The target is the protein TusC homolog: MSKICIINTRPPYGSTAAKDALDTALVSASYDQDTSLLFLGDGIYQLMKGQQPEALPQKNPGAMFQALEMYGIENVLLCLEDMLDRGLQESDLTIPVQLLARKEIGGWLGQQDRVFNF

The starting binder is a nanobody: QVQLQESGGGLVQAGGSLRLSCTTSGLISSLKVLSWFRQAPGEEREFVGAIYLSVSYTDYADSVKGRFTISRDNAKNTFYLQMNSLKTEDTAVYYCAASTRIVGRNPEDYDYWGQGTQVTVSS

In silico complex, binder last:
Amino acid sequence: MSKICIINTRPPYGSTAAKDALDTALVSASYDQDTSLLFLGDGIYQLMKGQQPEALPQKNPGAMFQALEMYGIENVLLCLEDMLDRGLQESDLTIPVQLLARKEIGGWLGQQDRVFNF
Amino acid sequence: QVQLQESGGGLVQAGGSLRLSCTTSGLISSLKVLSWFRQAPGEEREFVGAIYLSVSYTDYADSVKGRFTISRDNAKNTFYLQMNSLKTEDTAVYYCAASTRIVGRNPEDYDYWGQGTQVTVSS
């Protein structure tokens, strides 16, 4: 079982990055890989409660993250400093996350077999 | 269910140093962040710094960065604010605060507060 990390750096709309990252994670998990999601920078906005841009074609991010539970993806990690810099706290997020300090991220990524950056 | 008690306040000359202590008791295993705030007369409560308990991160307000240091002694359930190179503008009542959630610099997000300790920096 390989350890796979999908890095999310882009917001939930305005591009296909968030959708592509989620699709990759679901495929990885469906092939019984130990799949983790890591949210950095503006990628953190993908996890916010109640966010559905009315003018954009992006599906509701909350609905997409319900699929994580269905596929058994439990390792969702987030950079603490990036969350705090954006004025966010854990209660703003749709799912529970594991927080990492920025200085811990490199070591944690070094334990992964494959890393995909979106 | 969590109690916080500050100590170590007092009068100090500008350029001097002072160490404040905050002793935590009660259901402290649930705490995720410990912070220092301060309030001068007629002003709003101002963030000083925070230590995050399960994540190796300490945050400081720009006005104190490089002069103040937060540390912990887990054996004593105590965290400290070491204040060096004190200025008259550091005069305030200093409060320790705690939360069971990961929160930032907004005092309204903190659940538990101490009673405060006065720090006076004379010129």
């Amino acid at each position: 079982m390989s350890k796979i990390c999908i890095i999310n750096t882009r917001p939930p709309y305005g591009s296909t990055a968030a959708k592509d990252a989620l699709d990759t994670a679901l495929v990885s998990a469906s092939y019984d890989q130990d799949t983790s999601l890591l949210f950095l920078g503006d990628g953190i906005y993908q996890l916010m409660k109640g966010q559905q841009p009315e003018a954009l074609p992006q599906k509701n991010p909350g609905a997409m993250f319900q699929a994580l539970e269905m596929y058994g993806i439990e390792n969702v990690l987030l950079c603490l400093e990036d969350m705090l810099d954006r004025g966010l706290q854990e209660s703003d997020l749709t799912i529970p996350v594991q927080l990492l300090a920025r200085k811990e991220i490199g070591g944690w990524l070094g334990q992964q077999d494959r890393v995909f950056n979106f | 269910q969590v109690q916080l008690q500050e100590s170590g306040g007092g009068l100090v000359q500008a350029g001097g140093s002072l160490r404040l202590s905050c002793t935590t008791s009660g259901l402290i295993s649930s705490l995720k962040v410990l912070s220092w705030f301060r309030q001068a007369p007629g002003e709003e409560r101002e963030f000083v710094g925070a230590i995050y308990l399960s994540v190796s991160y300490t945050d400081y307000a720009d006005s104190v960065k490089g002069r103040f240091t937060i540390s912990r002694d887990n054996a004593k359930n105590t965290f400290y604010l070491q204040m060096n190179s004190l200025k008259t503008e550091d005069t305030a009542v200093y409060y320790c605060a705690a939360s069971t959630r990961i929160v930032g610099r907004n005092p309204e997000d903190y659940d538990y507060w101490g009673q405060g300790t006065q720090v006076t920096v004379s010129s």

The site on the target comprises helix residues Leu80, Glu81, Met83, Leu84, Glu90, Ser91, Lys103 and Glu104, strand residues Leu99 and Leu100, and loop residues Gln89 and Ala101. All three binding loops of the nanobody reach it: CDR1 through Lys32, CDR2 through Tyr52, Val55 and Tyr57, and CDR3 through Arg101 and Ile102. Numbering is sequential along each chain and follows no antibody scheme.

Every structure and outcome here is computed, with nothing measured in a lab. Each variant is made from, and compared with, the best design so far, called the parent sequence.

Problem: Aspartate 109 to asparagine in the binder: keep or toss, binding-wise?

Solution: Either; predicted binding is about the same. Neither side chain at this CDR3 position makes a lasting contact with the target, which probably explains why removing the charge matters so little. The parent sequence stays.

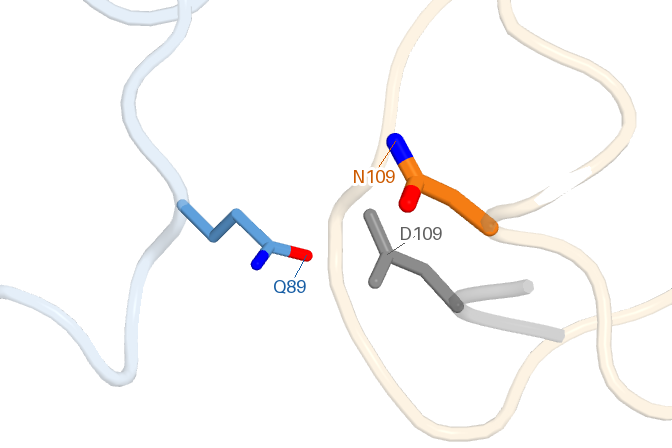
Aspartate 109 to asparagine with target Gln89, showing the old side chain in gray, the new in orange and the target in blue. Only one of the repeated predictions is pictured each time, with dashes for its possible hydrogen bonds; the text counts only contacts that most of the models share.

Problem: If we introduce arginine 101 to lysine and valine 103 to phenylalanine, should we expect the binder to improve?

Solution: No, expect a steep decline. In the parent's CDR3, Arg101 hydrogen-bonds to target Gln89, while Val103 grazes target Leu84 and Gln89. The variant cannot be placed reliably on the target. Lysine may miss the hydrogen bond or phenylalanine may crowd the interface, but their effects cannot be separated.

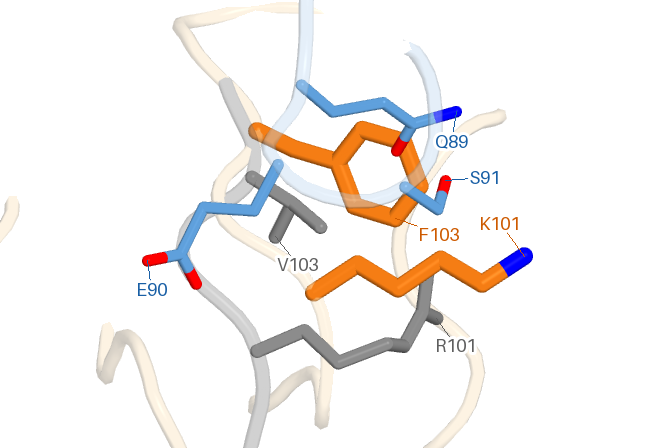
Arginine 101 to lysine and valine 103 to phenylalanine, with target Gln89, Glu90 and Ser91.

Problem: Does changing tyrosine 57 to phenylalanine and arginine 101 to asparagine reduce how well the binder holds the target?

Solution: No, the predicted hold becomes firmer, and this variant becomes the parent sequence. Phe57 keeps tyrosine's packing against target Leu80 and Glu81 and also reaches Leu84. Asn101 preserves the hydrogen bond to target Gln89 and adds bonds to the side chain and backbone of Ser91. Next door, binder Ile102 gains a backbone-to-backbone hydrogen bond with target Glu90. The short amide may let CDR3 settle closer, though neither substitution can be credited alone.

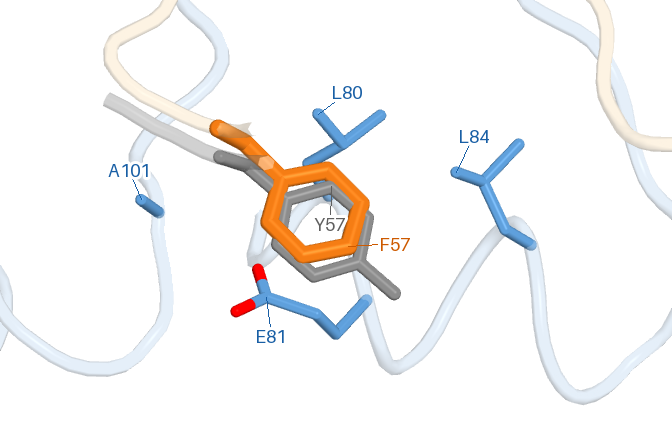
Tyrosine 57 to phenylalanine, with target Leu80, Glu81, Leu84 and Ala101.

Problem: Tyrosine 52 to aspartate: keep or toss?

Solution: Toss; predicted binding worsens sharply. Tyr52 in CDR2 rests against target Leu80 and Leu84, and with aspartate no dependable bound arrangement emerges. A short, charged side chain is probably a poor cover for these leucines.

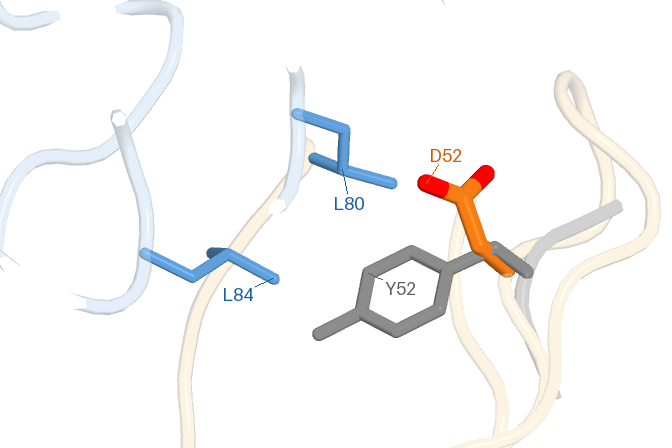
Tyrosine 52 to aspartate, overlaid on the parent's pose, with target Leu80 and Leu84.

Problem: Should we expect improvement from phenylalanine 57 to isoleucine together with asparagine 101 to arginine?

Solution: No, expect a large decline. The parent's Phe57 lies against target Leu80, Glu81 and Leu84, and its Asn101 bonds to target Gln89 and Ser91; the variant's placement is uncertain. The starting design docks with Arg101, which casts suspicion on the branched isoleucine, but this pair does not isolate it.

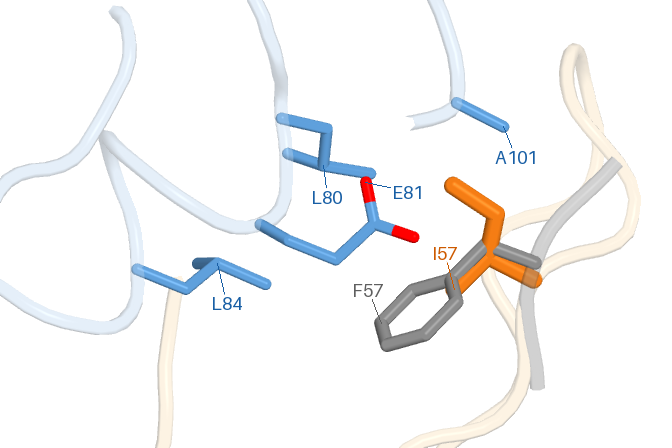
Phenylalanine 57 to isoleucine, with target Leu80, Glu81, Leu84 and Ala101.

Problem: Does aspartate 109 to leucine loosen the binder's hold?

Solution: No, the modelled hold is essentially unaffected, and the parent sequence stays. Aspartate and leucine alike only brush target Gln89, so the position seems too peripheral for its chemistry to count.

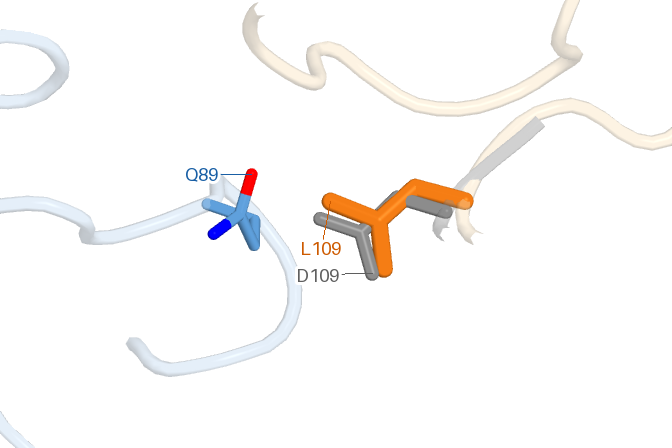
Aspartate 109 to leucine, with target Gln89.

Problem: Serine 56 to arginine: keep or toss?

Solution: Toss; predicted binding worsens. Ser56 in CDR2 lightly touches target Ala101, Lys103 and Glu104. Arginine forms a salt bridge with Glu104, but binder Asn101 loses its hydrogen bonds to target Gln89 and Ser91. Accommodating the long side chain may shift the binder at CDR3's expense.

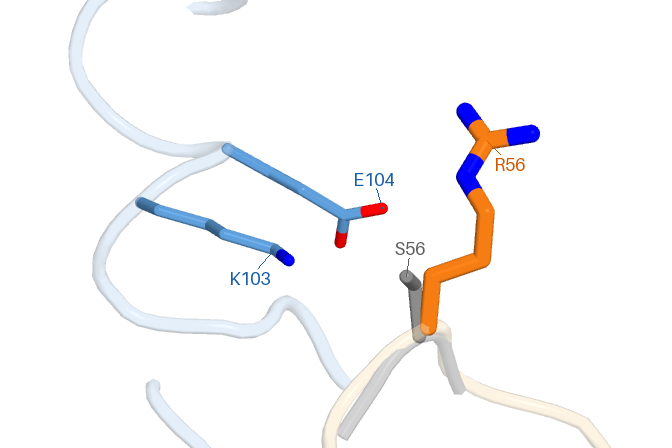
Serine 56 to arginine, with target Lys103 and Glu104.

Problem: If we change isoleucine 102 to valine, should the binder improve?

Solution: Yes, improvement is expected, and Val102 enters the parent sequence. Both residues nestle against target Met83, Glu90 and Leu99 and make the backbone hydrogen bond with Glu90. The unchanged contacts do not explain the gain; valine, one carbon smaller, may simply fit more easily.

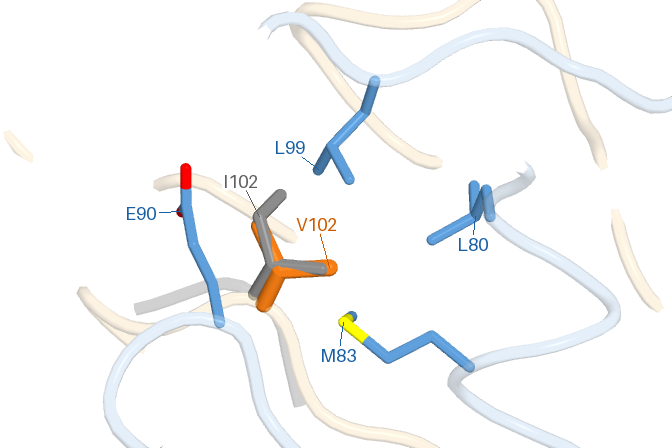
Isoleucine 102 to valine, with target Leu80, Met83, Glu90 and Leu99.

Problem: Does tyrosine 52 to arginine weaken the hold on the target?

Solution: Yes, the predicted hold is greatly reduced. Without the ring that covers target Leu80 and Leu84, the binder finds no convincing position. Since aspartate also fares badly, this hydrophobic patch appears to disfavor charge of either sign.

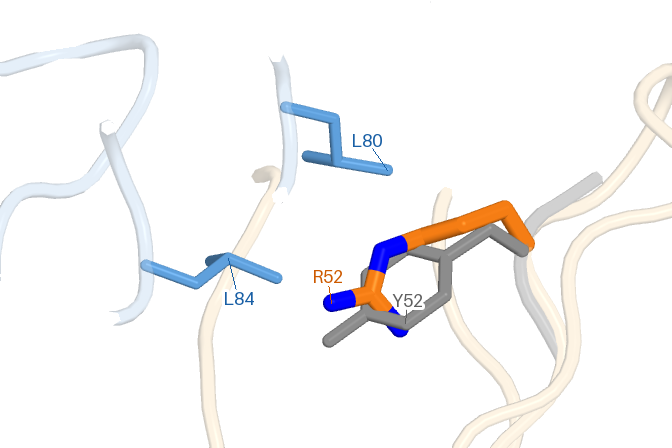
Tyrosine 52 to arginine, overlaid on the parent's pose, with target Leu80 and Leu84.

Problem: Valine 103 to threonine: keep or toss?

Solution: Keep; predicted binding improves, and Thr103 joins the parent sequence. Valine at this CDR3 position leans on target Gln89, and threonine retains that contact while adding a hydrogen bond to it. Exchanging a methyl for a hydroxyl likely satisfies the glutamine's amide with little change in shape.

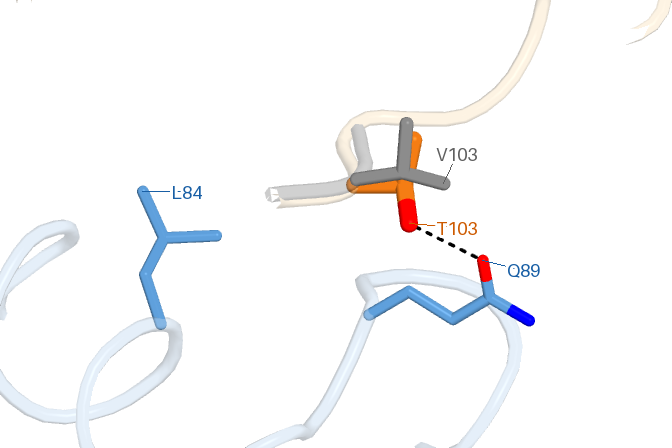
Valine 103 to threonine, with target Leu84 and Gln89.

Problem: If we introduce tyrosine 52 to tryptophan, should we expect a better binder?

Solution: No, expect a large decline. Tryptophan sits against target Leu80 and Leu84 as tyrosine does, so the contacts leave the loss unexplained. An aromatic ring is apparently not enough, and tyrosine's size or hydroxyl may matter.

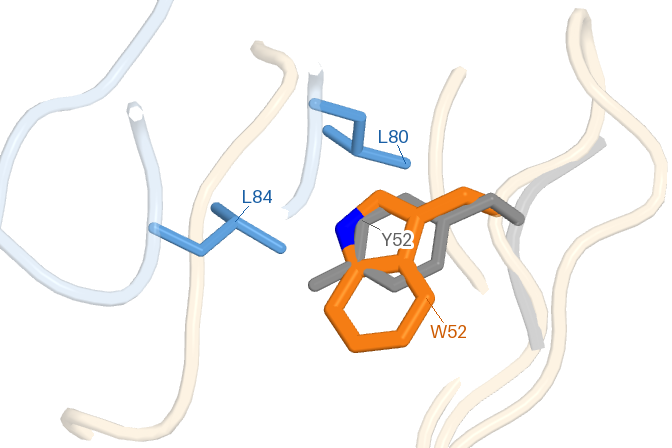
Tyrosine 52 to tryptophan, with target Leu80 and Leu84.

Problem: Do lysine 32 to tyrosine and tyrosine 52 to tryptophan together reduce the binder's hold?

Solution: Yes, the computed hold is far weaker. The parent's Lys32 forms a salt bridge from CDR1 to target Glu90, and its Tyr52 covers target Leu80 and Leu84; the variant has no trustworthy docking. Tyrosine cannot make that salt bridge, but Trp52 is very costly by itself, so the price of losing Lys32 is unknown.

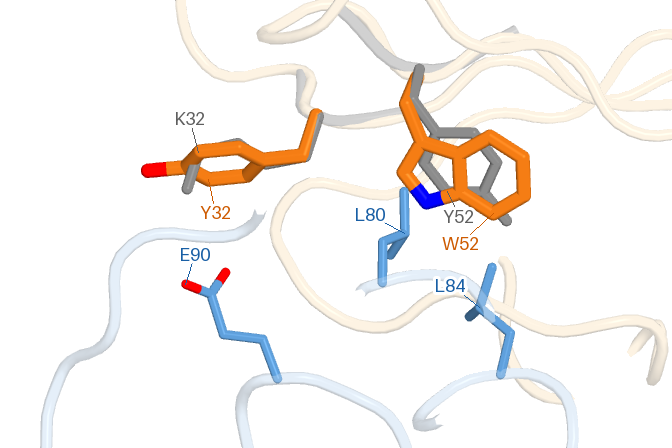
Lysine 32 to tyrosine and tyrosine 52 to tryptophan, overlaid on the parent's pose, with target Leu80, Leu84 and Glu90.

Problem: Asparagine 101 to phenylalanine with valine 102 to glutamine: keep or toss?

Solution: Toss; predicted binding is much worse. Phe101 gives up asparagine's hydrogen bonds to target Gln89 and Ser91 and merely skims Glu90 and Ser91. Gln102 keeps backbone bonding to target Glu90 and packing against Glu90 and Leu99, but loses valine's contact with Met83. Both plausibly mismatch the polarity of their surroundings, though the blame cannot be divided.

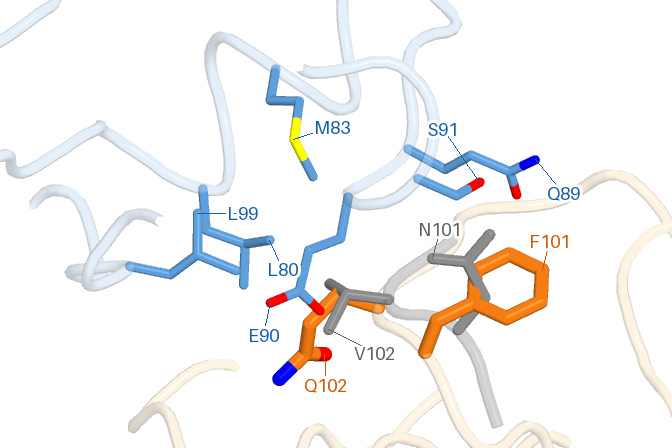
Asparagine 101 to phenylalanine and valine 102 to glutamine, with target Leu80, Met83, Gln89, Glu90, Ser91 and Leu99.

Problem: Should we expect glycine 104 to arginine to improve the binder?

Solution: No, expect a decline. Gly104 in CDR3 hardly meets target Leu84, whereas arginine presses against it and forms a salt bridge with target Asp85. These added contacts do not account for the result. Perhaps the loop needs glycine's backbone freedom.

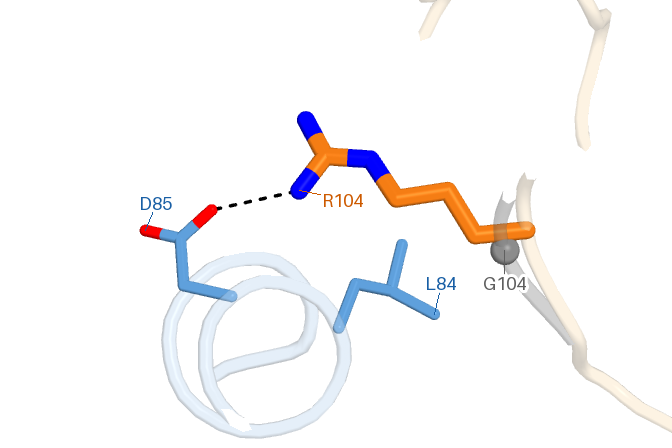
Glycine 104 to arginine, with target Leu84 and Asp85.

Problem: Does phenylalanine 57 to leucine reduce how well the binder holds on?

Solution: Yes, the predicted hold is reduced. Both side chains lie against target Leu80 and Glu81, and binder Ser56 even gains a backbone hydrogen bond to target Lys103. The contacts offer no clear cause, but a flat ring may cover this helix surface better than a branched chain.

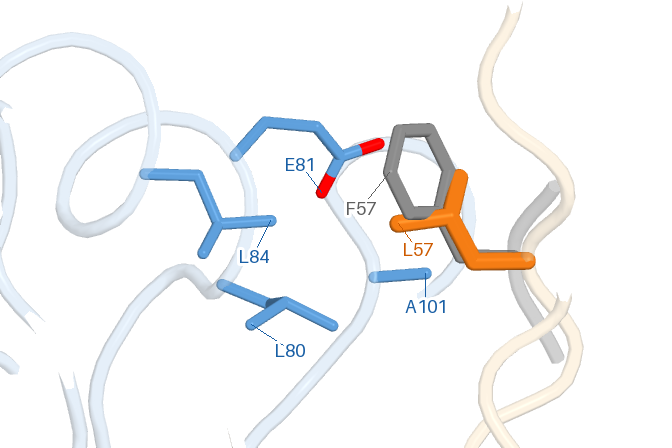
Phenylalanine 57 to leucine, with target Leu80, Glu81, Leu84 and Ala101.

The best design overall carries tyrosine 57 to phenylalanine, arginine 101 to asparagine, isoleucine 102 to valine and valine 103 to threonine. It is predicted to bind far better than the starting design, and its interface is modelled with confidence.

Its sequence is: QVQLQESGGGLVQAGGSLRLSCTTSGLISSLKVLSWFRQAPGEEREFVGAIYLSVSFTDYADSVKGRFTISRDNAKNTFYLQMNSLKTEDTAVYYCAASTNVTGRNPEDYDYWGQGTQVTVSS

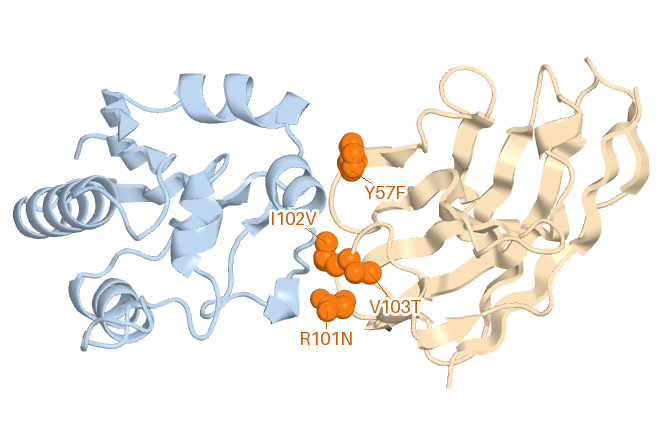
The whole final complex, with the target in pale blue, the binder in pale orange and side chains that differ from the start as orange spheres.

For this target, the predictions favor a binder that covers the hydrophobic surface around Leu80 and Leu84 and hydrogen-bonds to the stretch from Gln89 to Ser91. In CDR2, they favor tyrosine at 52 over aspartate, arginine or tryptophan, and phenylalanine at 57 over leucine. In CDR3, the favored combination is a short amide at 101 for target Gln89 and Ser91, a compact hydrophobic residue at 102 for target Met83 and Leu99, and a small hydroxyl-bearing residue at 103 for target Gln89. Binder Val55 rests on target Leu80, Leu99, Leu100 and Ala101, and binder Lys32 pairs with target Glu90, although neither is tested on its own.

Binder position 109 makes little difference with the substitutions tried. The predictions argue against replacing Tyr52, against pairing an aromatic residue at 101 with a polar one at 102, and against arginine at 56 or 104, where a new salt bridge comes with weaker expected binding.